Scientist: An arginine on a strand of the target lies among acidic side chains of our antibody Fv. The target is a YcfA family protein from Methylobacterium, with this sequence: MAPKQRSRKTRDVLSMLAKDGWFVARKGPGDHVQYKHPTKPGKVTVDGGASEIPTGTLHNIYRQAGWEW

The starting heavy chain (HC) and light chain (LC) are: VH: EVQLQQSGADLVKPGASVKLSCTASGFTITEDIIHWVKQRPEQGLEWIGRIDPEEDYIKYDPKFQGKATITTDTSSNTAYLQLSSLTSEDTAVYYCASFSANASRLKTYWGQGTSVTVSS VL: DIQMTQSPASLSASVGETVTITCRASGNIFYALAWYQQKQGKSPQLLVYSASFLADGVPSRFSGSGSGTQYSLKINSLQPEDFGSYYCQHMYGKVETFGGGTKLEIK

Predicted starting complex, target first:
């Protein structure tokens, strides 16, 4: 199976977080949403109001989630 | 042990206001989001709103805008729900809940509920 | 704001049966859905978070599934302690509404 290019679409990232067991922990002012995981350390923050995520921000999300870049 | 302890039952008259309390023990309320939920007799659950006490950020279901006011007092580790201009439609049990993402808590914590009865 | 439609509103079943409760959202909620159990006179308790993950201490006979706008809770091999009311709740967006509930009664 050929490697897939990383999606920058916010909805794809939200689906990946949910499938990896991350759950919504906090919703602050604006559209930022904080996710936590029951067994993984740290947190992941996503701008839920943007349809796409800039590549640098996406890289940080992968790092925070413990996903291979 | 994590607990949310709610204030006792209230019998109130139409047109009055009531302020319900929800005191956390076992955690500091700024660690979590506090939600308020209404349940009328023999009815389902209705989400009223939430407060992020750390950011002092509140969101309500539009159905409760103007009816409900959510506040916190971090020094007493307590969240409050004030209901104004009470009518018979406000007769219900009101729950507070912590929908925690803390790694050590894999479940929501609910208060025991406060019964509010509005009668003339 | 996203509305949740839960079905059925009531359900009768016998111990040992398998039942399914469904929730439909008016828009995509991206797995941001929880299931709760409420026994008579008690506070609700979390069963499932993020559509399919069991909360701590929940028996494996419970399972959640779904995607997009349609989600289900399945209870295999019903036990006497499983009878009560069940609610879904979405946590996508600003307003986090509950479904209408399902009362599960012993047949």
């Amino acid at each position: 199976m050929a490697p897939k290019q990383r999606s920058r679409k916010t909805r794809d990232v939200l689906s990946m977080l949910a499938k990896d067991g991350w759950f919504v922990a906090r919703k602050g002012p604006g559209d930022h949403v904080q996710y936590k995981h029951p067994t993984k350390p740290g947190k992941v923050t996503v701008d839920g109001g943007a349809s796409e995520i800039p590549t640098g921000t996406l890289h940080n999300i992968y790092r925070q989630a413990g996903w291979e870049w | 042990e994590v607990q949310l302890q709610q204030s006792g039952a209230d019998l109130v008259k139409p047109g009055a206001s009531v302020k319900l309390s929800c005191t956390a023990s076992g955690f500091t309320i700024t660690e979590d989001i506090i939600h308020w939920v209404k349940q009328r007799p023999e009815q389902g659950l209705e989400w009223i709103g939430r407060i992020d006490p750390e950011e002092d950020y509140i969101k309500y279901d539009p159905k409760f805008q103007g009816k409900a006011t959510i506040t916190t007092d971090t020094s007493s580790n307590t969240a409050y729900l004030q209901l104004s201009s009470l009518t018979s439609e406000d007769t219900a049990v009101y729950y507070c809940a912590s929908f925690s993402a803390n790694a050590s808590r894999l479940k929501t914590y609910w208060g025991q509920g406060t019964s509010v009865t509005v009668s003339s | 704001d996203i509305q949740m439609t839960q079905s059925p509103a009531s359900l009768s079943a016998s111990v040992g049966e398998t039942v399914t409760i469904t929730c439909r959202a008016s828009g995509n909620i991206f797995y941001a859905l929880a299931w709760y159990q409420q026994k008579q006179g008690k506070s609700p308790q979390l069963l499932v978070y993020s559509a399919s993950f069991l909360a701590d201490g929940v028996p494996s006979r419970f399972s959640g599934s779904g995607s997009g706008t349609q989600y289900s809770l399945k209870i295999n091999s019903l036990q006497p302690e499983d009878f009560g009311s069940y609610y879904c709740q979405h946590m996508y967006g600003k307003v986090e509404t509950f479904g209408g509930g399902t009362k599960l009664e012993i047949k």

Colleague: That is Arg26, numbering sequentially along each chain rather than by an antibody scheme. Residues without HC or LC belong to the target. All structures are computed, and each effect comes from a model's scoring of the interface, not from measurement. Every candidate is compared with the parent, the best design so far.

Scientist: What happens with HC Ile33 to Phe plus LC Phe53 to Met?

Colleague: The pair scores below the parent. HC Ile33 in CDR-H1 normally rests on Arg26, and LC Phe53 in CDR-L2 on Lys19 and Gly21. The candidate has no reliable placement, and either substitution could be responsible.

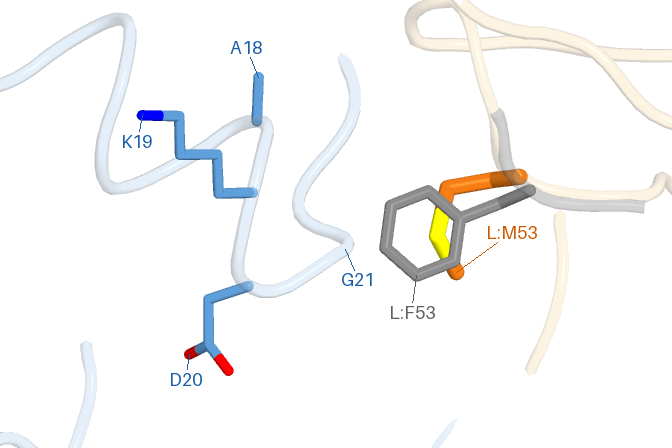
LC Phe53 to Met, overlaid on the parent's pose near Lys19 and Gly21, with the old side chain gray, the new orange and target residues blue. Each close-up shows one of several predicted models, with close polar atoms joined by dashes; the description keeps to bonds found in a majority of the models.

Scientist: And HC Leu106 to Ala with LC Tyr49 to Phe?

Colleague: They are predicted to be tolerated, without gain. HC Ala106 in CDR-H3 nearly loses the leucine's contact with Pro38, and HC Ala101 leaves Phe23. At framework position LC 49, the ring still lies against Phe23 and Pro38, so its hydroxyl seems dispensable.

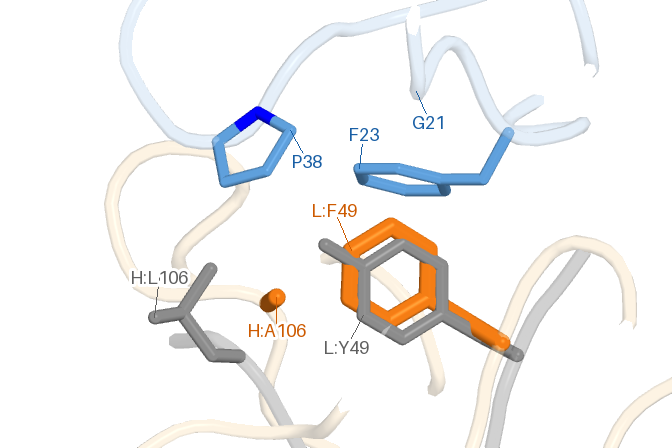
LC Tyr49 to Phe and HC Leu106 to Ala beside Phe23 and Pro38.

Scientist: How about LC Tyr31 to Thr with LC Tyr49 to Val?

Colleague: That candidate is far inferior by the score. In the parent, LC Tyr31 in CDR-L1 covers the helix at Ser15, Ala18 and Lys19, while LC Tyr49 covers Phe23 and Pro38. Short branched side chains may not reach these surfaces, though no dependable pose emerges to check.

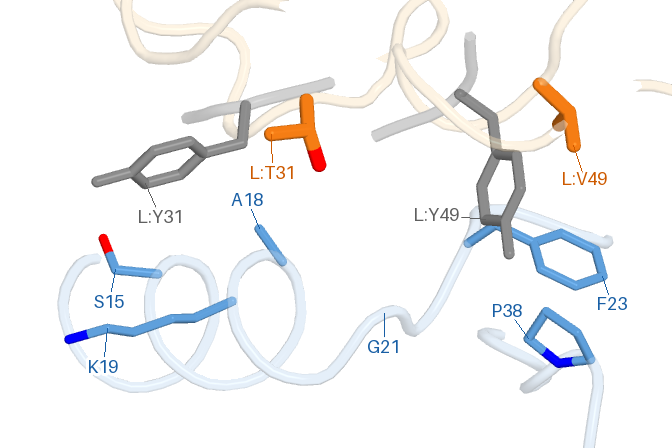
LC Tyr31 to Thr and LC Tyr49 to Val, with Ala18, Lys19, Phe23 and Pro38.

Scientist: What does HC Ile33 to Leu do alone?

Colleague: It is predicted to weaken binding greatly. The isoleucine lies against Arg26, whereas the leucine variant cannot be placed with confidence. Since these residues are isomers, I infer that shape matters more here than hydrophobicity.

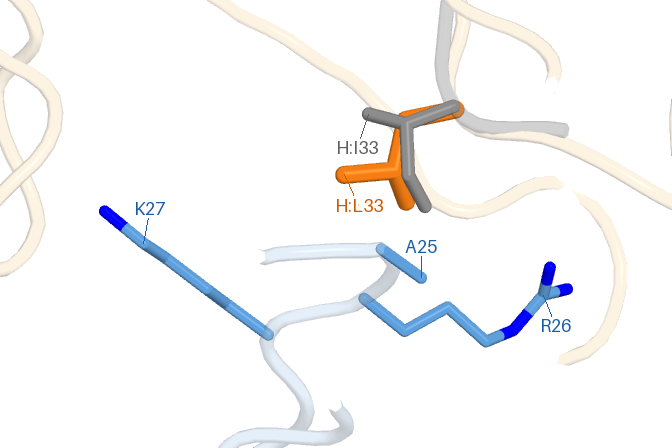
HC Ile33 to Leu, overlaid on the parent's pose beside Arg26.

Scientist: And LC Glu96 to Asp?

Colleague: It scores above the parent and replaces it. Both acids form a salt bridge from CDR-L3 to Lys27. The shorter one may hold the charge in a better position, but the contacts alone don't explain the gain.

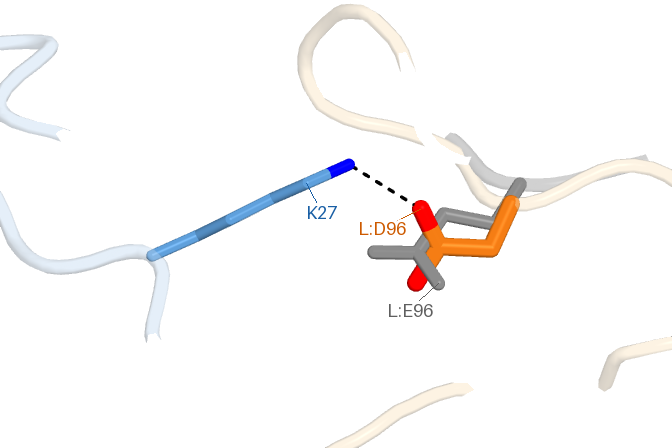
LC Glu96 to Asp beside Lys27.

Scientist: What about LC Met91 to Leu?

Colleague: The score is essentially unchanged, so the parent stays. Either residue hydrogen-bonds to Lys27 through its own CDR-L3 backbone, which a new side chain can leave intact.

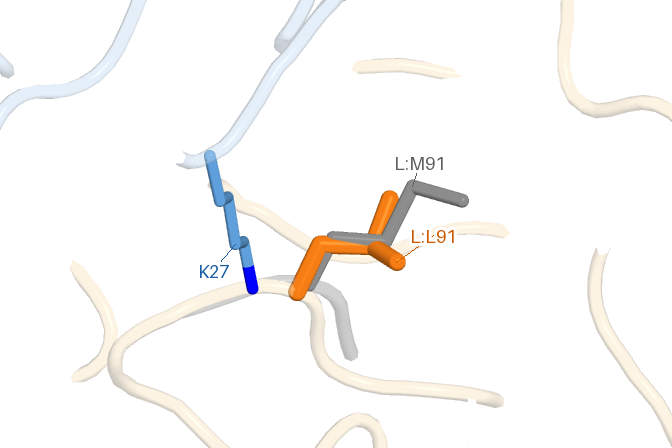
LC Met91 to Leu near Lys27.

Scientist: How does LC Tyr49 to Ala fare with LC Gly93 to Leu?

Colleague: The combination is predicted to be damaging. LC Ala49 gives up the packing on Phe23 and Pro38, and LC Leu93 trades a backbone hydrogen bond to Lys27 for contact with Gly48. HC Tyr57 also leaves Lys27. A new hydrogen bond from HC Ser100 to the Ala25 backbone apparently cannot compensate.

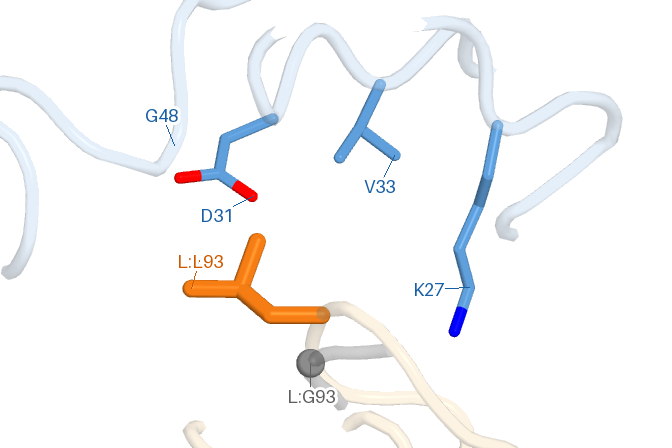
LC Gly93 to Leu, with Lys27 and Gly48.

Scientist: And HC Glu31 to Asp with LC Tyr31 to His?

Colleague: This candidate is far superior by the score and becomes the parent. HC Asp31 only grazes Arg26, losing the glutamate's backbone hydrogen bond. LC His31 covers less of the helix than tyrosine, but packs against Ala18 and hydrogen-bonds to its backbone. LC Phe30 gains Ser15, and LC Phe53 gains Pro38. A smaller, polar ring may seat the light chain better, though neither substitution is isolated.

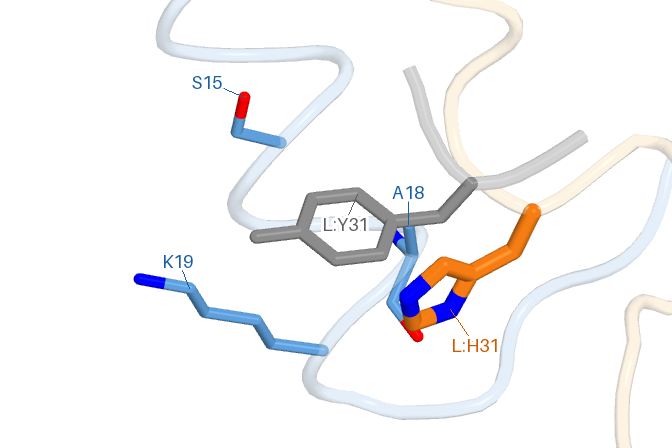
LC Tyr31 to His beside Ser15, Ala18 and Lys19.

Scientist: What does LC Met91 to Leu do in this parent?

Colleague: Here it scores far below. The backbone bond to Lys27 persists, but surrounding contacts shift: HC Tyr57 leaves Lys27, HC Ser104 leaves Pro38, and LC Phe30 leaves Ser15. HC Leu106 gains Phe23, LC His31 gains Ser15, and LC Tyr49 gains Pro38. No clear cause stands out, but tolerance evidently depends on the background.

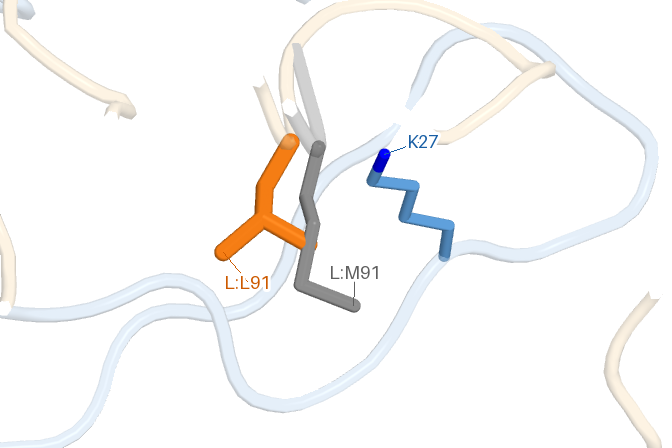
LC Met91 to Leu near Lys27.

Scientist: How about LC Ser50 to Lys with LC Asp96 to Ser?

Colleague: Predicted binding weakens sharply. LC Ser50 in CDR-L2 just brushes Trp22 and Phe23, where lysine adds length and charge, while LC Ser96 cannot form the salt bridge to Lys27. Either could hurt, and the pose is too uncertain to say more.

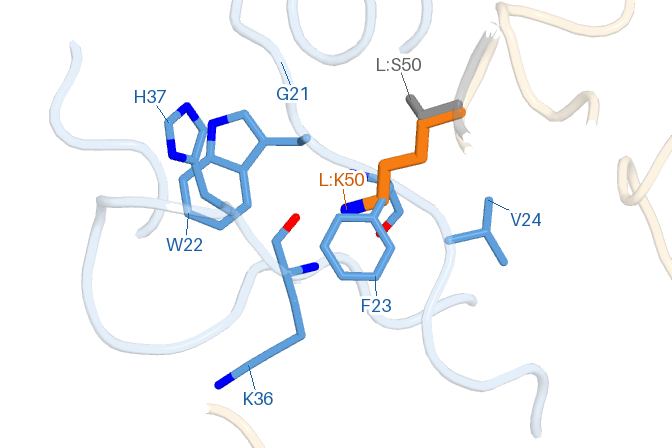
LC Ser50 to Lys, overlaid on the parent's pose near Trp22 and Phe23.

Scientist: And HC Ala103 to Asn with HC Ser104 to Gln?

Colleague: They are predicted to be advantageous, and both carry forward. HC Asn103 loses the alanine's faint contact with Phe23 and Lys36. HC Gln104 keeps the serine's packing on Pro38 and adds hydrogen bonds to the His37 and Lys40 backbone. A longer amide plausibly suits that loop, though the credit belongs to the pair. HC Asp31 also bonds to Arg26 through its backbone, HC Glu55 meets Pro29, and HC Ala101 meets Ala25, while HC Tyr57 leaves Lys27.

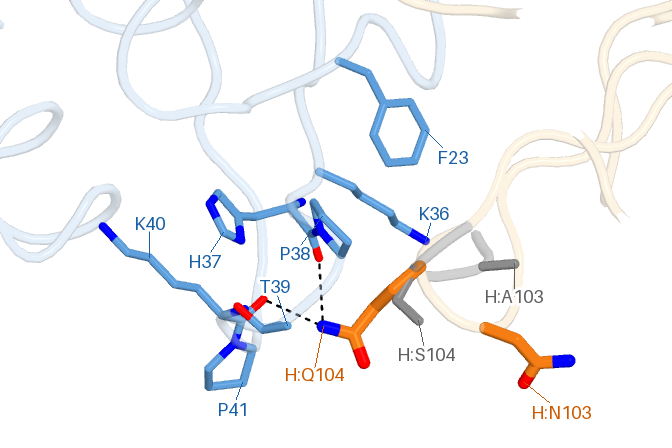
HC Ala103 to Asn and HC Ser104 to Gln, with His37, Pro38 and Lys40.

Scientist: What about HC Thr30 to Ser with LC Asp96 to Ile?

Colleague: The result is far inferior by the score, with no trustworthy pose. HC Thr30 bonds to Arg26 through its backbone, which serine could also do. Isoleucine cannot pair with the charge of Lys27, making it my likelier suspect.

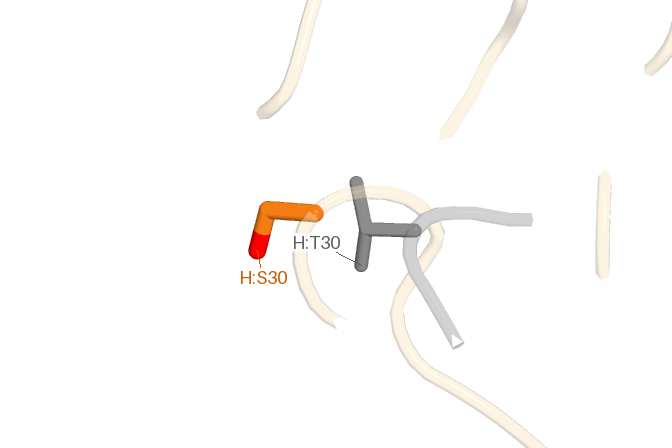
HC Thr30 to Ser, with no target residue near enough to draw.

Scientist: And LC Phe53 to His?

Colleague: It scores level with the parent, which stays. Histidine keeps the packing on Gly21 and Pro38, loses Phe23, and hydrogen-bonds to the Gly21 backbone. The exchange seems about even.

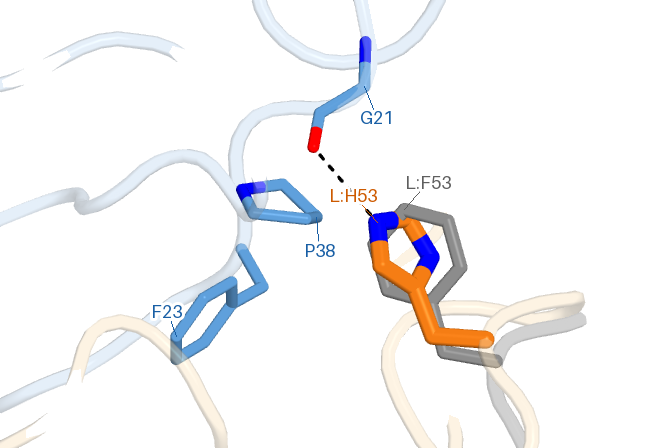
LC Phe53 to His beside Gly21, Phe23 and Pro38.

Scientist: How does HC Asp31 to Ser fare with HC Tyr57 to Gly?

Colleague: That pair scores below the parent. HC Ser31 keeps the backbone bond to Arg26. In CDR-H2, glycine scarcely reaches Pro29, whereas the tyrosine covers Gly28 and Pro29. Aromatic rings pack well on proline, so that loss may be the cost.

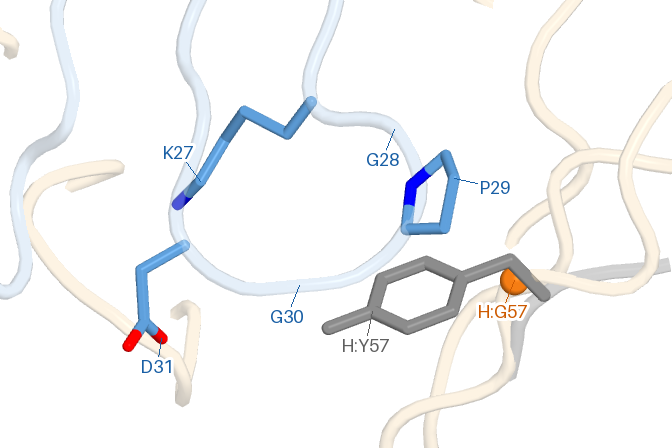
HC Tyr57 to Gly beside Gly28 and Pro29.

Scientist: What about HC Ala101 to Val?

Colleague: It is predicted to be tolerated, but isn't kept. Alanine touches Ala25 and bonds through its backbone to Lys36. Valine loses that bond but packs against Phe23, Ala25 and Lys36, which perhaps offsets it.

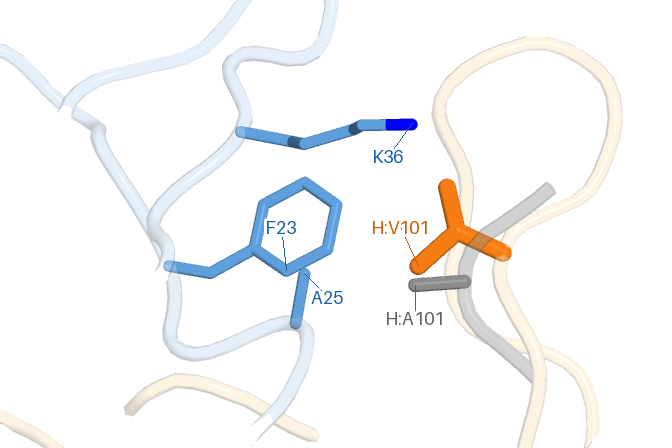
HC Ala101 to Val among Phe23, Ala25 and Lys36.

Scientist: And HC Leu106 to Tyr with LC Ser50 to Asp?

Colleague: They are predicted to be severely damaging. HC Tyr106 presses on Phe23, which the leucine only skims. LC Asp50 touches that ring as serine does, while LC Phe53 loses it. Crowding or a charge beside the nonpolar ring could be to blame.

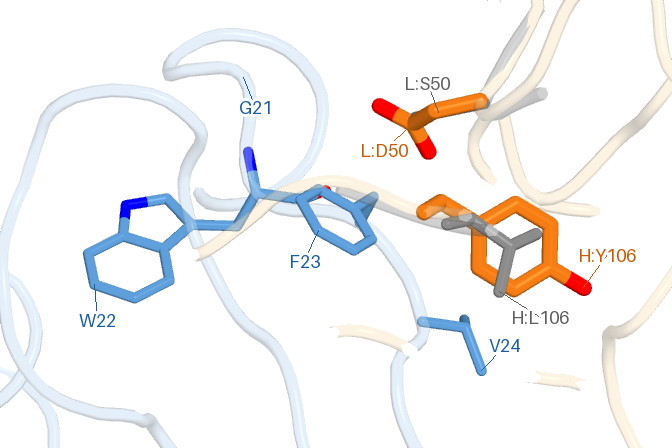
LC Ser50 to Asp and HC Leu106 to Tyr near Trp22 and Phe23.

Scientist: How about LC Ser50 to Gly with LC Gly93 to Asp?

Colleague: The score holds about steady, and the parent remains. LC Gly50 mostly gives up Phe23, and LC Tyr92 leaves Leu14. LC Asp93 retains the backbone bond to Lys27, so glycine appears unnecessary there.

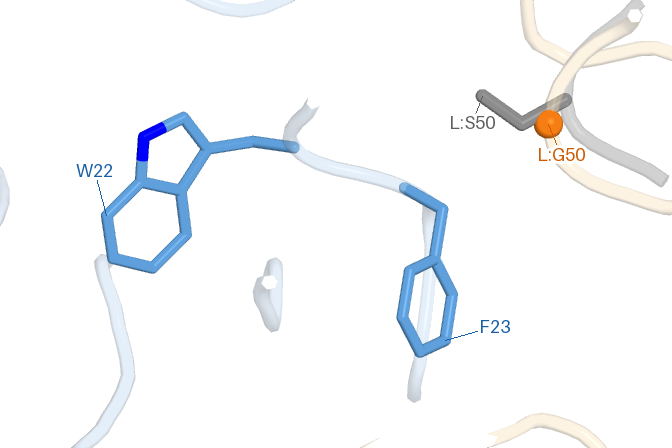
LC Ser50 to Gly beside Trp22 and Phe23.

Scientist: Which design is best overall?

Colleague: The one carrying LC Glu96 to Asp, LC Tyr31 to His, HC Glu31 to Asp, HC Ala103 to Asn and HC Ser104 to Gln. It scores far above the start, with a confidently predicted interface. Its sequences are: VH: EVQLQQSGADLVKPGASVKLSCTASGFTITDDIIHWVKQRPEQGLEWIGRIDPEEDYIKYDPKFQGKATITTDTSSNTAYLQLSSLTSEDTAVYYCASFSANNQRLKTYWGQGTSVTVSS VL: DIQMTQSPASLSASVGETVTITCRASGNIFHALAWYQQKQGKSPQLLVYSASFLADGVPSRFSGSGSGTQYSLKINSLQPEDFGSYYCQHMYGKVDTFGGGTKLEIK

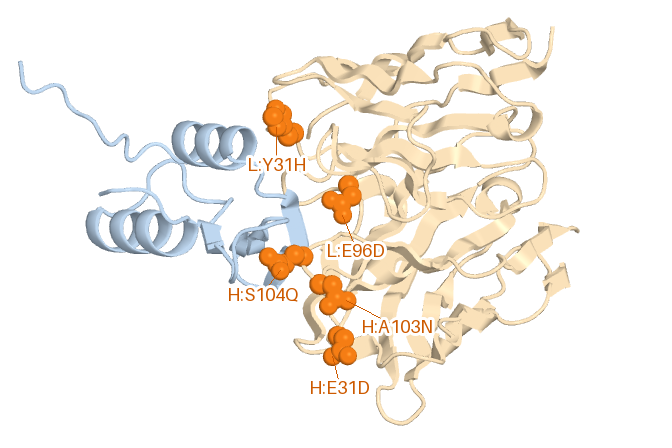
The final complex, with the target pale blue, the binder pale orange and the substituted side chains as orange spheres.

Scientist: So what does this target want from a binder?

Colleague: The predictions favor acids facing Arg26 and Lys27. HC Asp52 and HC Glu54 pair with the arginine, with isoleucine at HC 33 packed against it. The lysine prefers Asp to Glu at LC 96, and also bonds to the backbone at LC 91 and LC 93. The best design uses aromatic rings at HC 57 for Pro29, at LC 49 and LC 53 for Phe23, and at LC 30 for the helix. LC His31 and HC Gln104, each introduced within a pair, supply polar groups for exposed target backbone.

The predictions argue against leucine at HC 33 and, in this background, at LC 91. On the weaker evidence of paired substitutions, they also disfavor removing the acid at LC 96, stripping the rings from LC 49 or HC 57, and putting a charge at LC 50.